How does a binder grip a surface where aromatic rings lie among charged side chains, next to a tail ending in glycines? Rings need nonpolar company, charges need partners or water, and glycine offers only backbone. This is the problem posed by the molybdopterin synthase sulfur carrier subunit from Pseudomonadota, approached here with a nanobody. All structures and binding outcomes below are computed predictions, and none comes from an assay.

The target sequence: MHLKIFFFAELRERMNREFIESEFQGVKNVRELQEKLEEKFEVLRGCFAESKLIKIAINHEYRSLDAELRDGDEVAFFPPVTGG

The starting nanobody: QVQLVESGGGLVQAGDSLRLSCAASGRTFSLFIMGWFRQALGKEREFVAVIIWFVGETYYTDSVKGRFTISRDNAKNTVYLQMNSLKPEDTAVYYCARGELYANLDIRSRGIYKYWGQGTQVTVSS

A model of the two together, with the target as the first chain:
Amino acid sequence: MHLKIFFFAELRERMNREFIESEFQGVKNVRELQEKLEEKFEVLRGCFAESKLIKIAINHEYRSLDAELRDGDEVAFFPPVTGG
Amino acid sequence: QVQLVESGGGLVQAGDSLRLSCAASGRTFSLFIMGWFRQALGKEREFVAVIIWFVGETYYTDSVKGRFTISRDNAKNTVYLQMNSLKPEDTAVYYCARGELYANLDIRSRGIYKYWGQGTQVTVSS
Repeated sequence: MHLKIFFFAELRERMNREFIESEFQGVKNVRELQEKLEEKFEVLRGCFAESKLIKIAINHEYRSLDAELRDGDEVAFFPPVTGG
Repeated sequence: QVQLVESGGGLVQAGDSLRLSCAASGRTFSLFIMGWFRQALGKEREFVAVIIWFVGETYYTDSVKGRFTISRDNAKNTVYLQMNSLKPEDTAVYYCARGELYANLDIRSRGIYKYWGQGTQVTVSS
């Protein structure tokens, strides 16, 4: 499955790029994607820990870790956002 | 380089509506925020509204909640501010701004907005 994955804030700094496009095999949902990303990129290890409260978006909409992934999806990882 | 051009300002009476537009040109990415600030005569530029471009989530200053709506058009690379039930206190120069989302930064702070338009005047008479 082909995915485009966007990184914001600290994640972007760690990856030293705004996004990647890559093929992922056997990835059903965002949780499995995060696991694969930590396997592939050492700089991301620990970044998706539950205490980090990373927000997830697929195709411009907020989603959960259990959200299914489809070929061609755009996935984004955001920091928690504050308005004040 | 990003250039921002505001339009839609004018003179209206209290209770009227206006819609401001901000067209962005130059390289644009889905990973930014767009906001509106305003500056009344003799005052500092203040936050009005912001939209997180990728997901469309919005935030407003308290004095405009329920009256103003920020929105976006991805195809036109344009952000809008729909201003309803205008009051004389809304009189100001309105600025469009663009920045990036960072953890632990206040999205209402001017300091995170790198690009600014030249402003459009909104005057609300009683």

Residues are numbered sequentially along each chain, without an antibody numbering scheme. Each design makes one substitution in the reference, the best design so far, and a substitution carries forward only if it improves the prediction.

## Design 1: V55→N

V55, in the binder's CDR2 loop, rests against target Y62 and F78. Per the model, binding drops sharply after V55→N. Asparagine cannot be placed reliably, so the reason is uncertain, but a polar amide may be a poor partner for these rings.

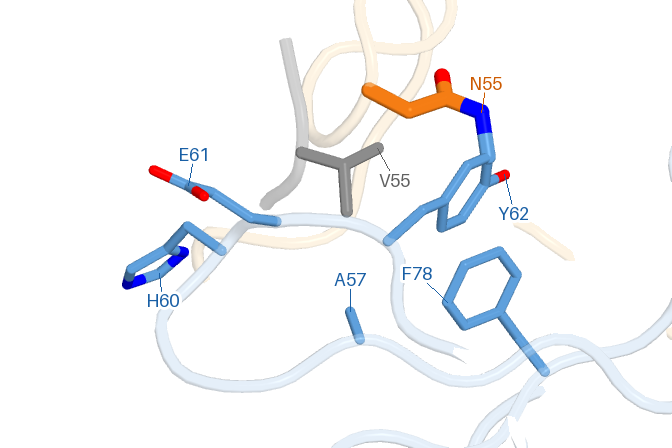
V55→N near target H60, Y62 and F78, with the old side chain gray, the new one orange and target residues blue. In every panel, a dashed line is a polar contact in that particular model; the text counts only contacts that most of the models share.

## Design 2: V55→W

Tryptophan replaces the same valine, bringing a large ring to the spot beside target Y62 and F78. Checked in silico, this looks like a downgrade. Its placement is also unresolved, though the result suggests that being hydrophobic is not enough here and size matters too.

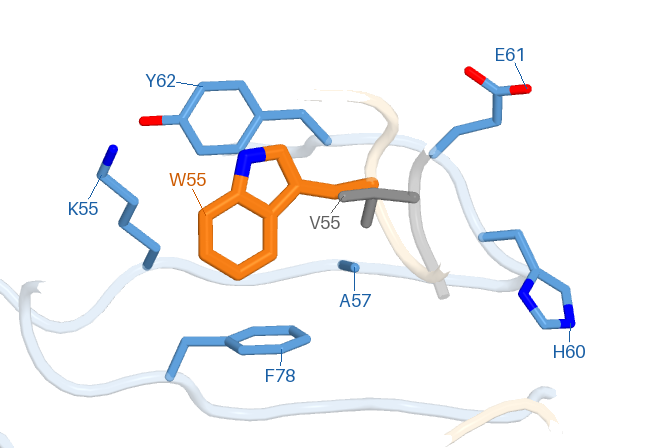
V55→W near target K55, H60, Y62 and F78.

## Design 3: Y59→T

Binder Y59, in CDR2, lies against V81 in the target's tail. With threonine there, the nanobody is predicted to bind about equally well, so tyrosine stays. T59 makes no lasting contact, binder L31 loses target F6 and E18, and binder V55 loses target F78. These contacts seem dispensable in this setting.

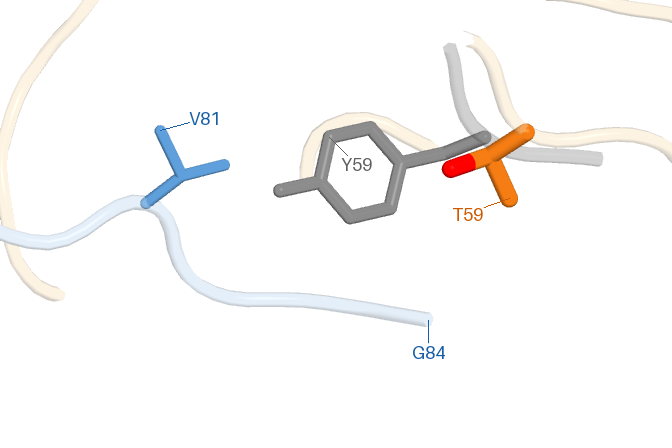
Y59→T near target V81 and G84.

## Design 4: Y102→Q

In CDR3, binder Y102 sits against target A9 and hydrogen-bonds to target R12. Modelled binding moves upward after Y102→Q, and this design becomes the reference. Glutamine only grazes target A9 and P79, so the contacts do not explain the gain. Perhaps the bulky ring costs more to accommodate than it returns.

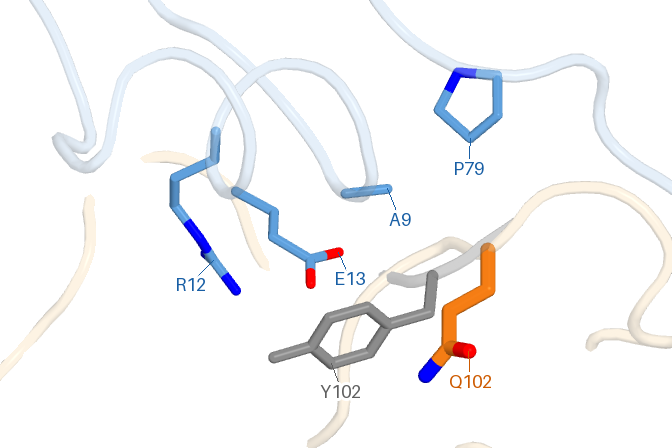
Y102→Q near target A9, R12, E13 and P79.

## Design 5: S30→T

Binder S30, in CDR1, touches target F6 and hydrogen-bonds through its backbone to target E18. In silico, S30→T looks like an upgrade, and it joins Q102 in the reference. Threonine trades those contacts for a side-chain hydrogen bond and packing with E18. Its added methyl group may help hold the hydroxyl toward the carboxylate.

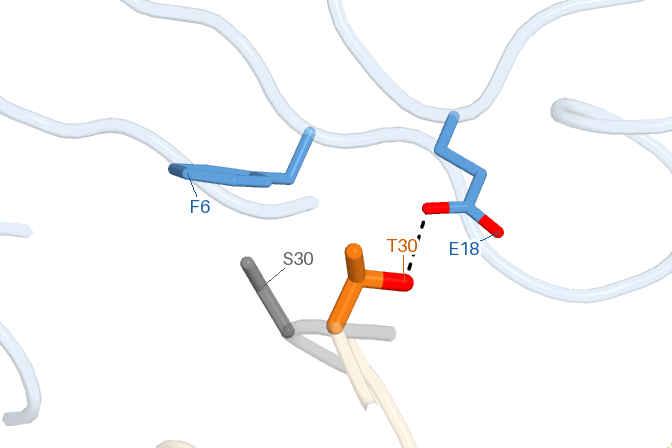
S30→T near target F6 and E18.

## Design 6: L31→G

Next door in CDR1, binder L31 leans on the target strand residues F6 and F8. If it becomes glycine, the nanobody is expected to bind less well. G31 keeps only a faint contact with F8, so the likely cost is lost nonpolar cover for the rings, perhaps along with a looser loop.

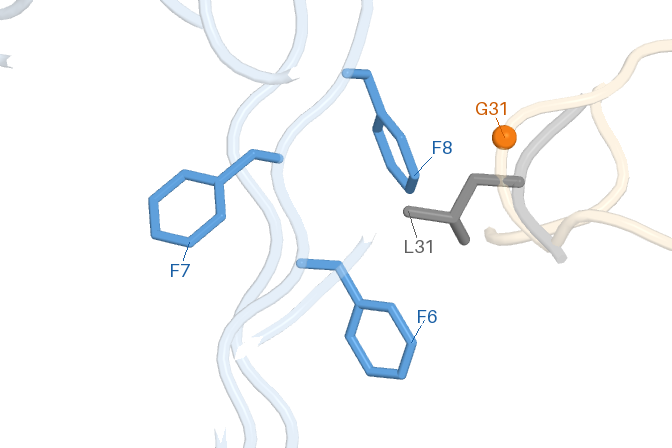
L31→G near target F6, F7 and F8.

## Design 7: V55→M

In the current reference, binder V55 touches target H60 as well as Y62 and F78. According to the model, binding falls steeply after V55→M. No dependable arrangement emerges for methionine. Taken with asparagine and tryptophan, this suggests that the position needs a side chain both compact and nonpolar.

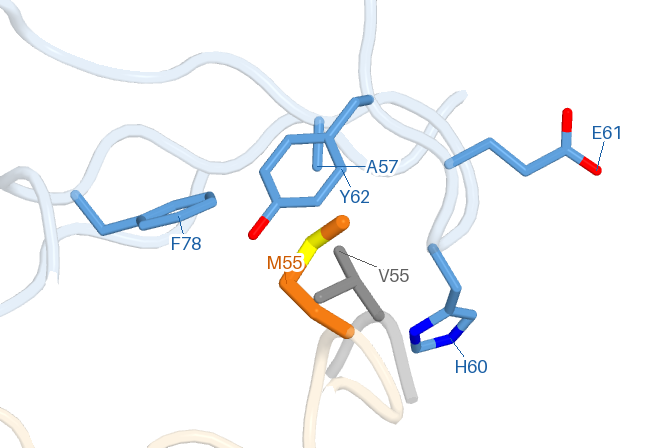
V55→M near target H60, E61, Y62 and F78.

## Design 8: L31→D

Aspartate puts a negative charge where binder L31 meets target F6 and F8. The computation shows a downgrade. D31 keeps F8, hydrogen-bonds to the backbone of target A9 and forms a salt bridge with target R12. However, it gives up F6 and sits near the like charge of target E18, while binder E100 loses its own bridge to R12. The new polar contacts probably fail to repay these costs.

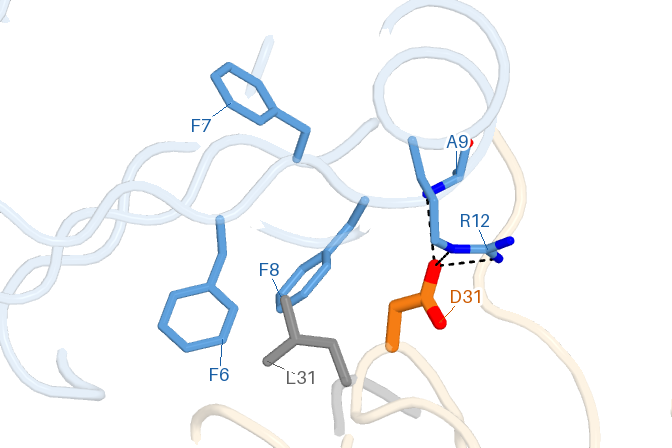
L31→D near target F6, F8, A9 and R12.

## Design 9: R108→L

Binder R108, in CDR3, just brushes target G83 in the reference. With leucine in its place, predicted binding is much worse. L108 brushes target G84 instead, while binder L101 gains target F8 and binder L105 gains a backbone hydrogen bond to target T82. These contacts do not account for so large a loss. Arginine might contribute through its charge or by supporting the loop's shape.

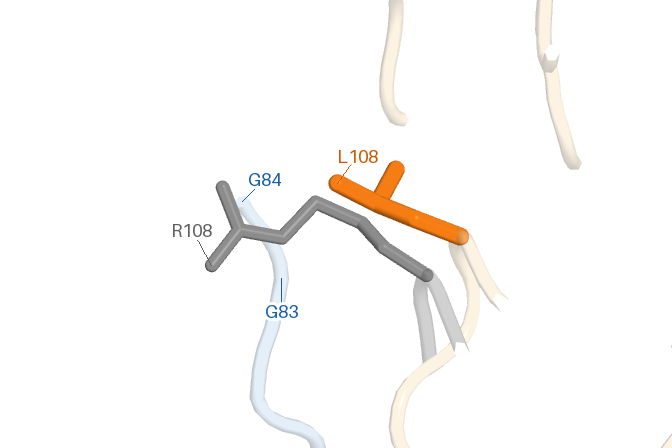
R108→L near target G83 and G84.

## Design 10: L101→I

Binder L101, in CDR3, nestles against target F78, P79 and V81. Per the model, swapping it for its isomer isoleucine sends binding far downward. I101 keeps F78 and P79 and picks up target F8, but no longer reaches V81. Branching closer to the backbone may spoil the fit where the target's strand gives way to its tail.

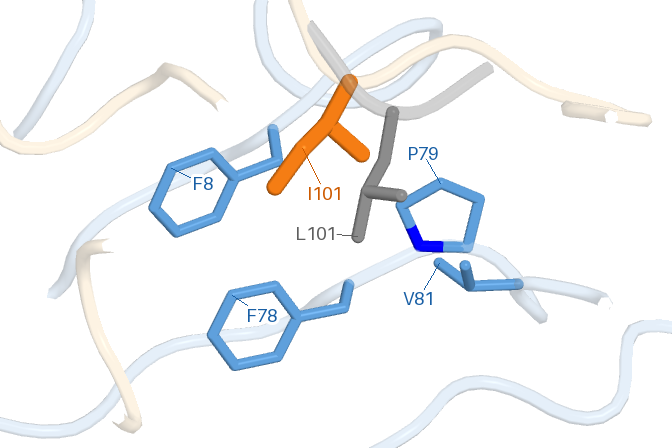
L101→I near target F8, F78, P79 and V81.

## Design 11: T30→N

Binder T30 lies against target E18 and hydrogen-bonds to it. Checked computationally, T30→N looks like a step down. Asparagine makes the same kinds of contact with E18, leaving no obvious explanation. Threonine's short, branched shape may simply present its hydrogen bond donor better.

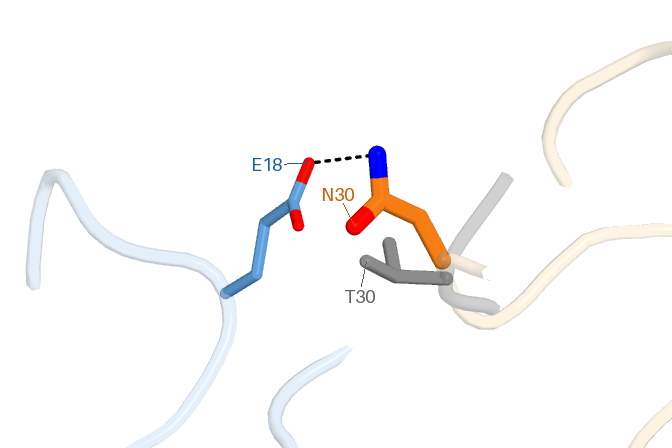
T30→N near target E18.

## Design 12: L101→E

Glutamate brings a charge to the place where binder L101 meets target F78, P79 and V81. If this substitution is made, the nanobody is predicted to bind far worse. E101 forms a salt bridge with target R12 but abandons leucine's nonpolar partners. As with isoleucine, losing leucine's fit to this patch is the likely cause.

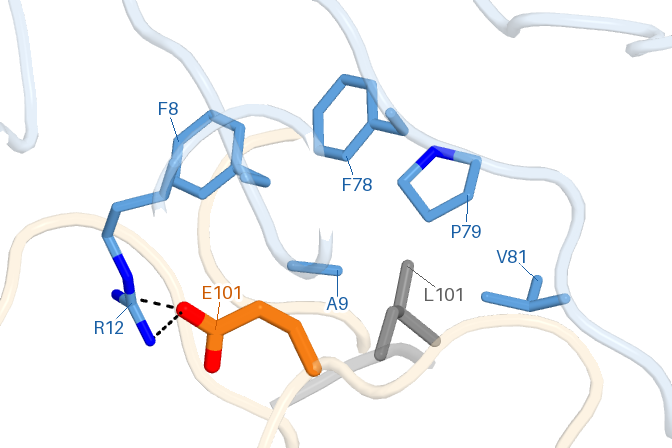
L101→E near target R12, F78, P79 and V81.

## Design 13: I107→V

In CDR3, binder I107 presses on target V81 and shares a backbone-to-backbone hydrogen bond with target T82. Modelled binding declines sharply after I107→V. The shorter valine keeps the hydrogen bond but loses V81, as does binder Y59. Isoleucine's extra carbon seems to supply the reach needed to hold the tail.

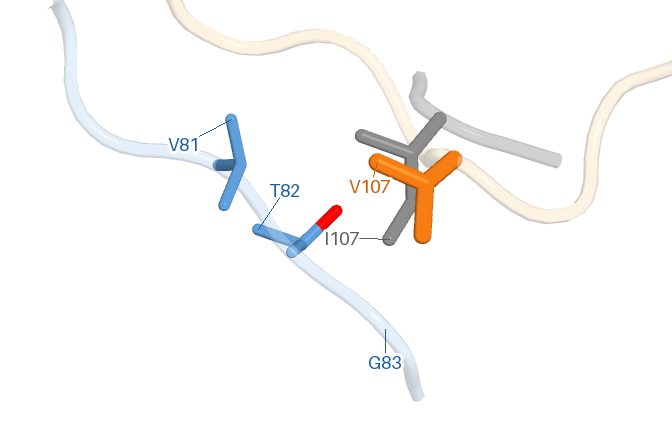
I107→V near target V81, T82 and G83.

## Design 14: L31→T

Threonine offers a smaller, partly polar alternative to binder L31 on target F6 and F8. In silico, it comes out as a downgrade. T31 touches both rings and adds hydrogen bonds to target E18, while binder I107 shifts from target V81 to T82. Together with glycine and aspartate, this suggests that leucine's nonpolar bulk is worth more here than added polar bonds.

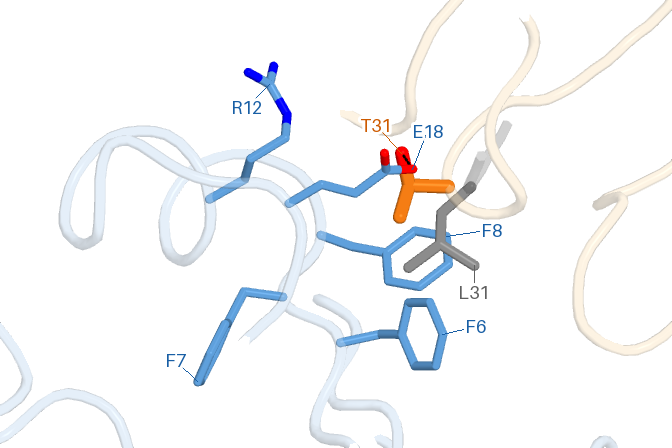
L31→T near target F6, F8, R12 and E18.

## Design 15: F54→Y

Binder F54, in CDR2, sits among target F6, F8, A57, H60, A76 and F78, and its backbone hydrogen-bonds to H60. With tyrosine there, the nanobody is expected to bind better, and Y54 joins T30 and Q102 in the reference.

The ring gives up F6 and F8 but keeps its other contacts, and the new hydroxyl hydrogen-bonds to target E74. Reaching a carboxylate at the rim of a nonpolar patch plausibly explains the gain. CDR1 may help too, as binder F29 gains target R12, and binder T30 gains F6 and a backbone hydrogen bond to target E18.

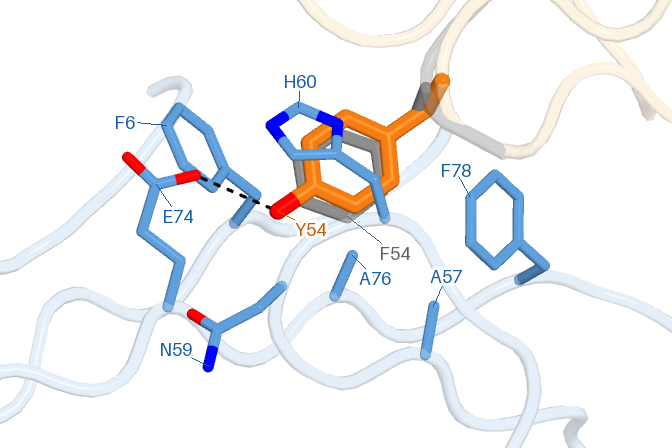
F54→Y near target A57, H60, E74, A76 and F78.

## Design 16: L105→M

Binder L105, in CDR3, makes only glancing contact with target T82. Per the model, binding moves neither up nor down to any real extent after L105→M, so leucine stays. M105 hydrogen-bonds to T82 through its backbone, which suggests that neither side chain does much at the interface.

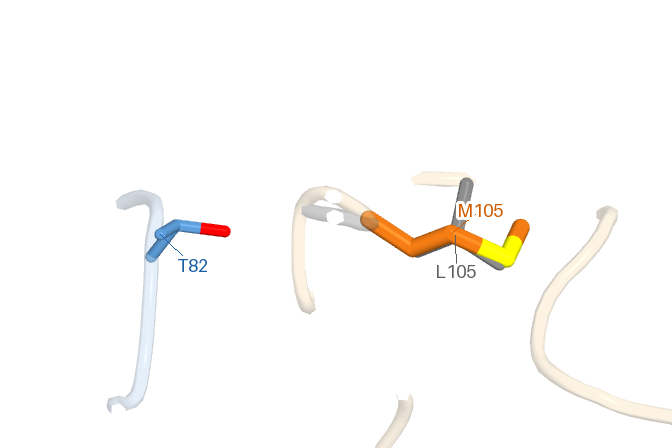
L105→M near target T82.

## Design 17: R110→L

Binder R110, also in CDR3, has no persistent contact with the target. Checked in silico, R110→L looks like a downgrade. Leucine finds no steady partner either. Elsewhere, binder F29 loses target R12 and binder L31 loses target A76, while binder E100 gains a hydrogen bond to the backbone of target A9. The effect is presumably indirect, through loop shape or overall charge.

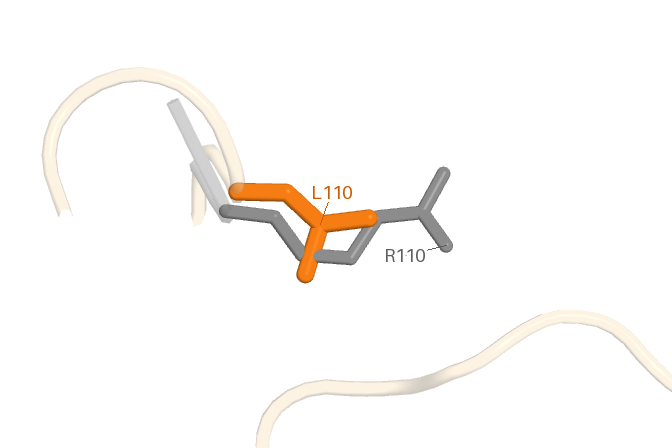
R110→L, with no target residue close enough to draw.

## Design 18: T30→G

Binder T30 now touches target F6 and hydrogen-bonds to target E18 through both backbone and side chain. If it becomes glycine, predicted binding is far worse. G30 loses these contacts and merely skims target F8, and neighbouring binder L31 loses target F6 and A76. Threonine probably both engages E18 and steadies CDR1.

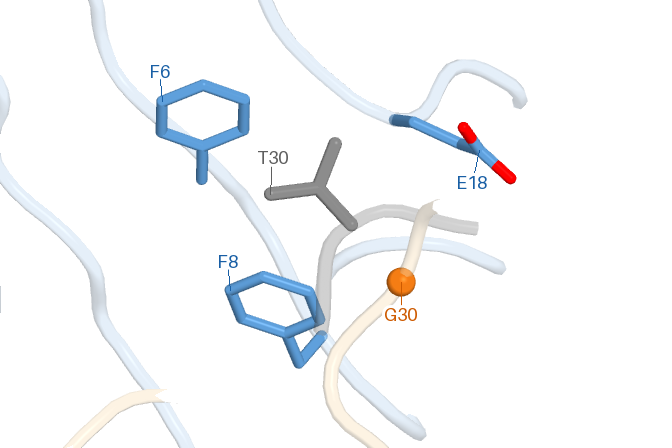
T30→G near target F6, F8 and E18.

## What this target wants

The best design is design 15, carrying S30→T + F54→Y + Y102→Q. It is predicted to bind far better than the starting nanobody, and its interface is modelled with confidence.

Its sequence: QVQLVESGGGLVQAGDSLRLSCAASGRTFTLFIMGWFRQALGKEREFVAVIIWYVGETYYTDSVKGRFTISRDNAKNTVYLQMNSLKPEDTAVYYCARGELQANLDIRSRGIYKYWGQGTQVTVSS

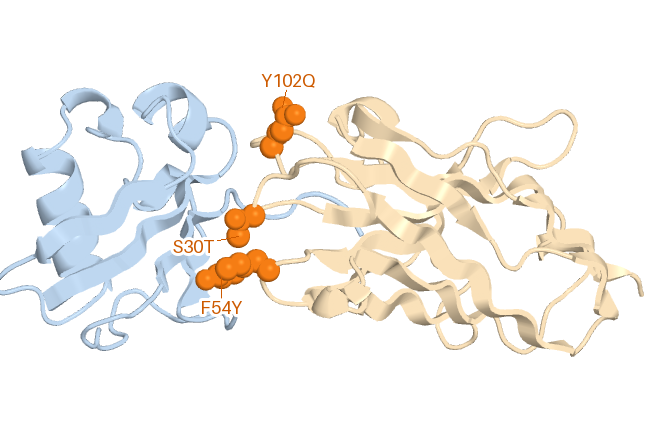
The whole final complex, with the target pale blue, the binder pale orange and the side chains from S30→T + F54→Y + Y102→Q as orange spheres.

The predictions favor closely fitted nonpolar side chains over the target's rings and tail. Binder L31 covers target F6 and F8, compact V55 fits against target Y62 and F78, L101 spans target F78, P79 and V81, and I107 reaches V81 while its backbone pairs with target T82.

Around that core, they favor hydroxyl groups facing the target's acids, with binder T30 at E18 and Y54 at E74. Binder E57 hydrogen-bonds to target Y62 and binder E100 pairs with target R12, though no substitution tests either. Glutamine is preferred to tyrosine at binder position 102, while positions 59 and 105 tolerate the substitutions tried.

The predictions argue against trading core packing for salt bridges, putting glycine at binder positions 30 or 31, and replacing binder R108 or R110 with leucine, however idle those arginines look. Even conservative swaps deserve caution in the core, where moving a branch or removing a single carbon can sharply weaken predicted binding.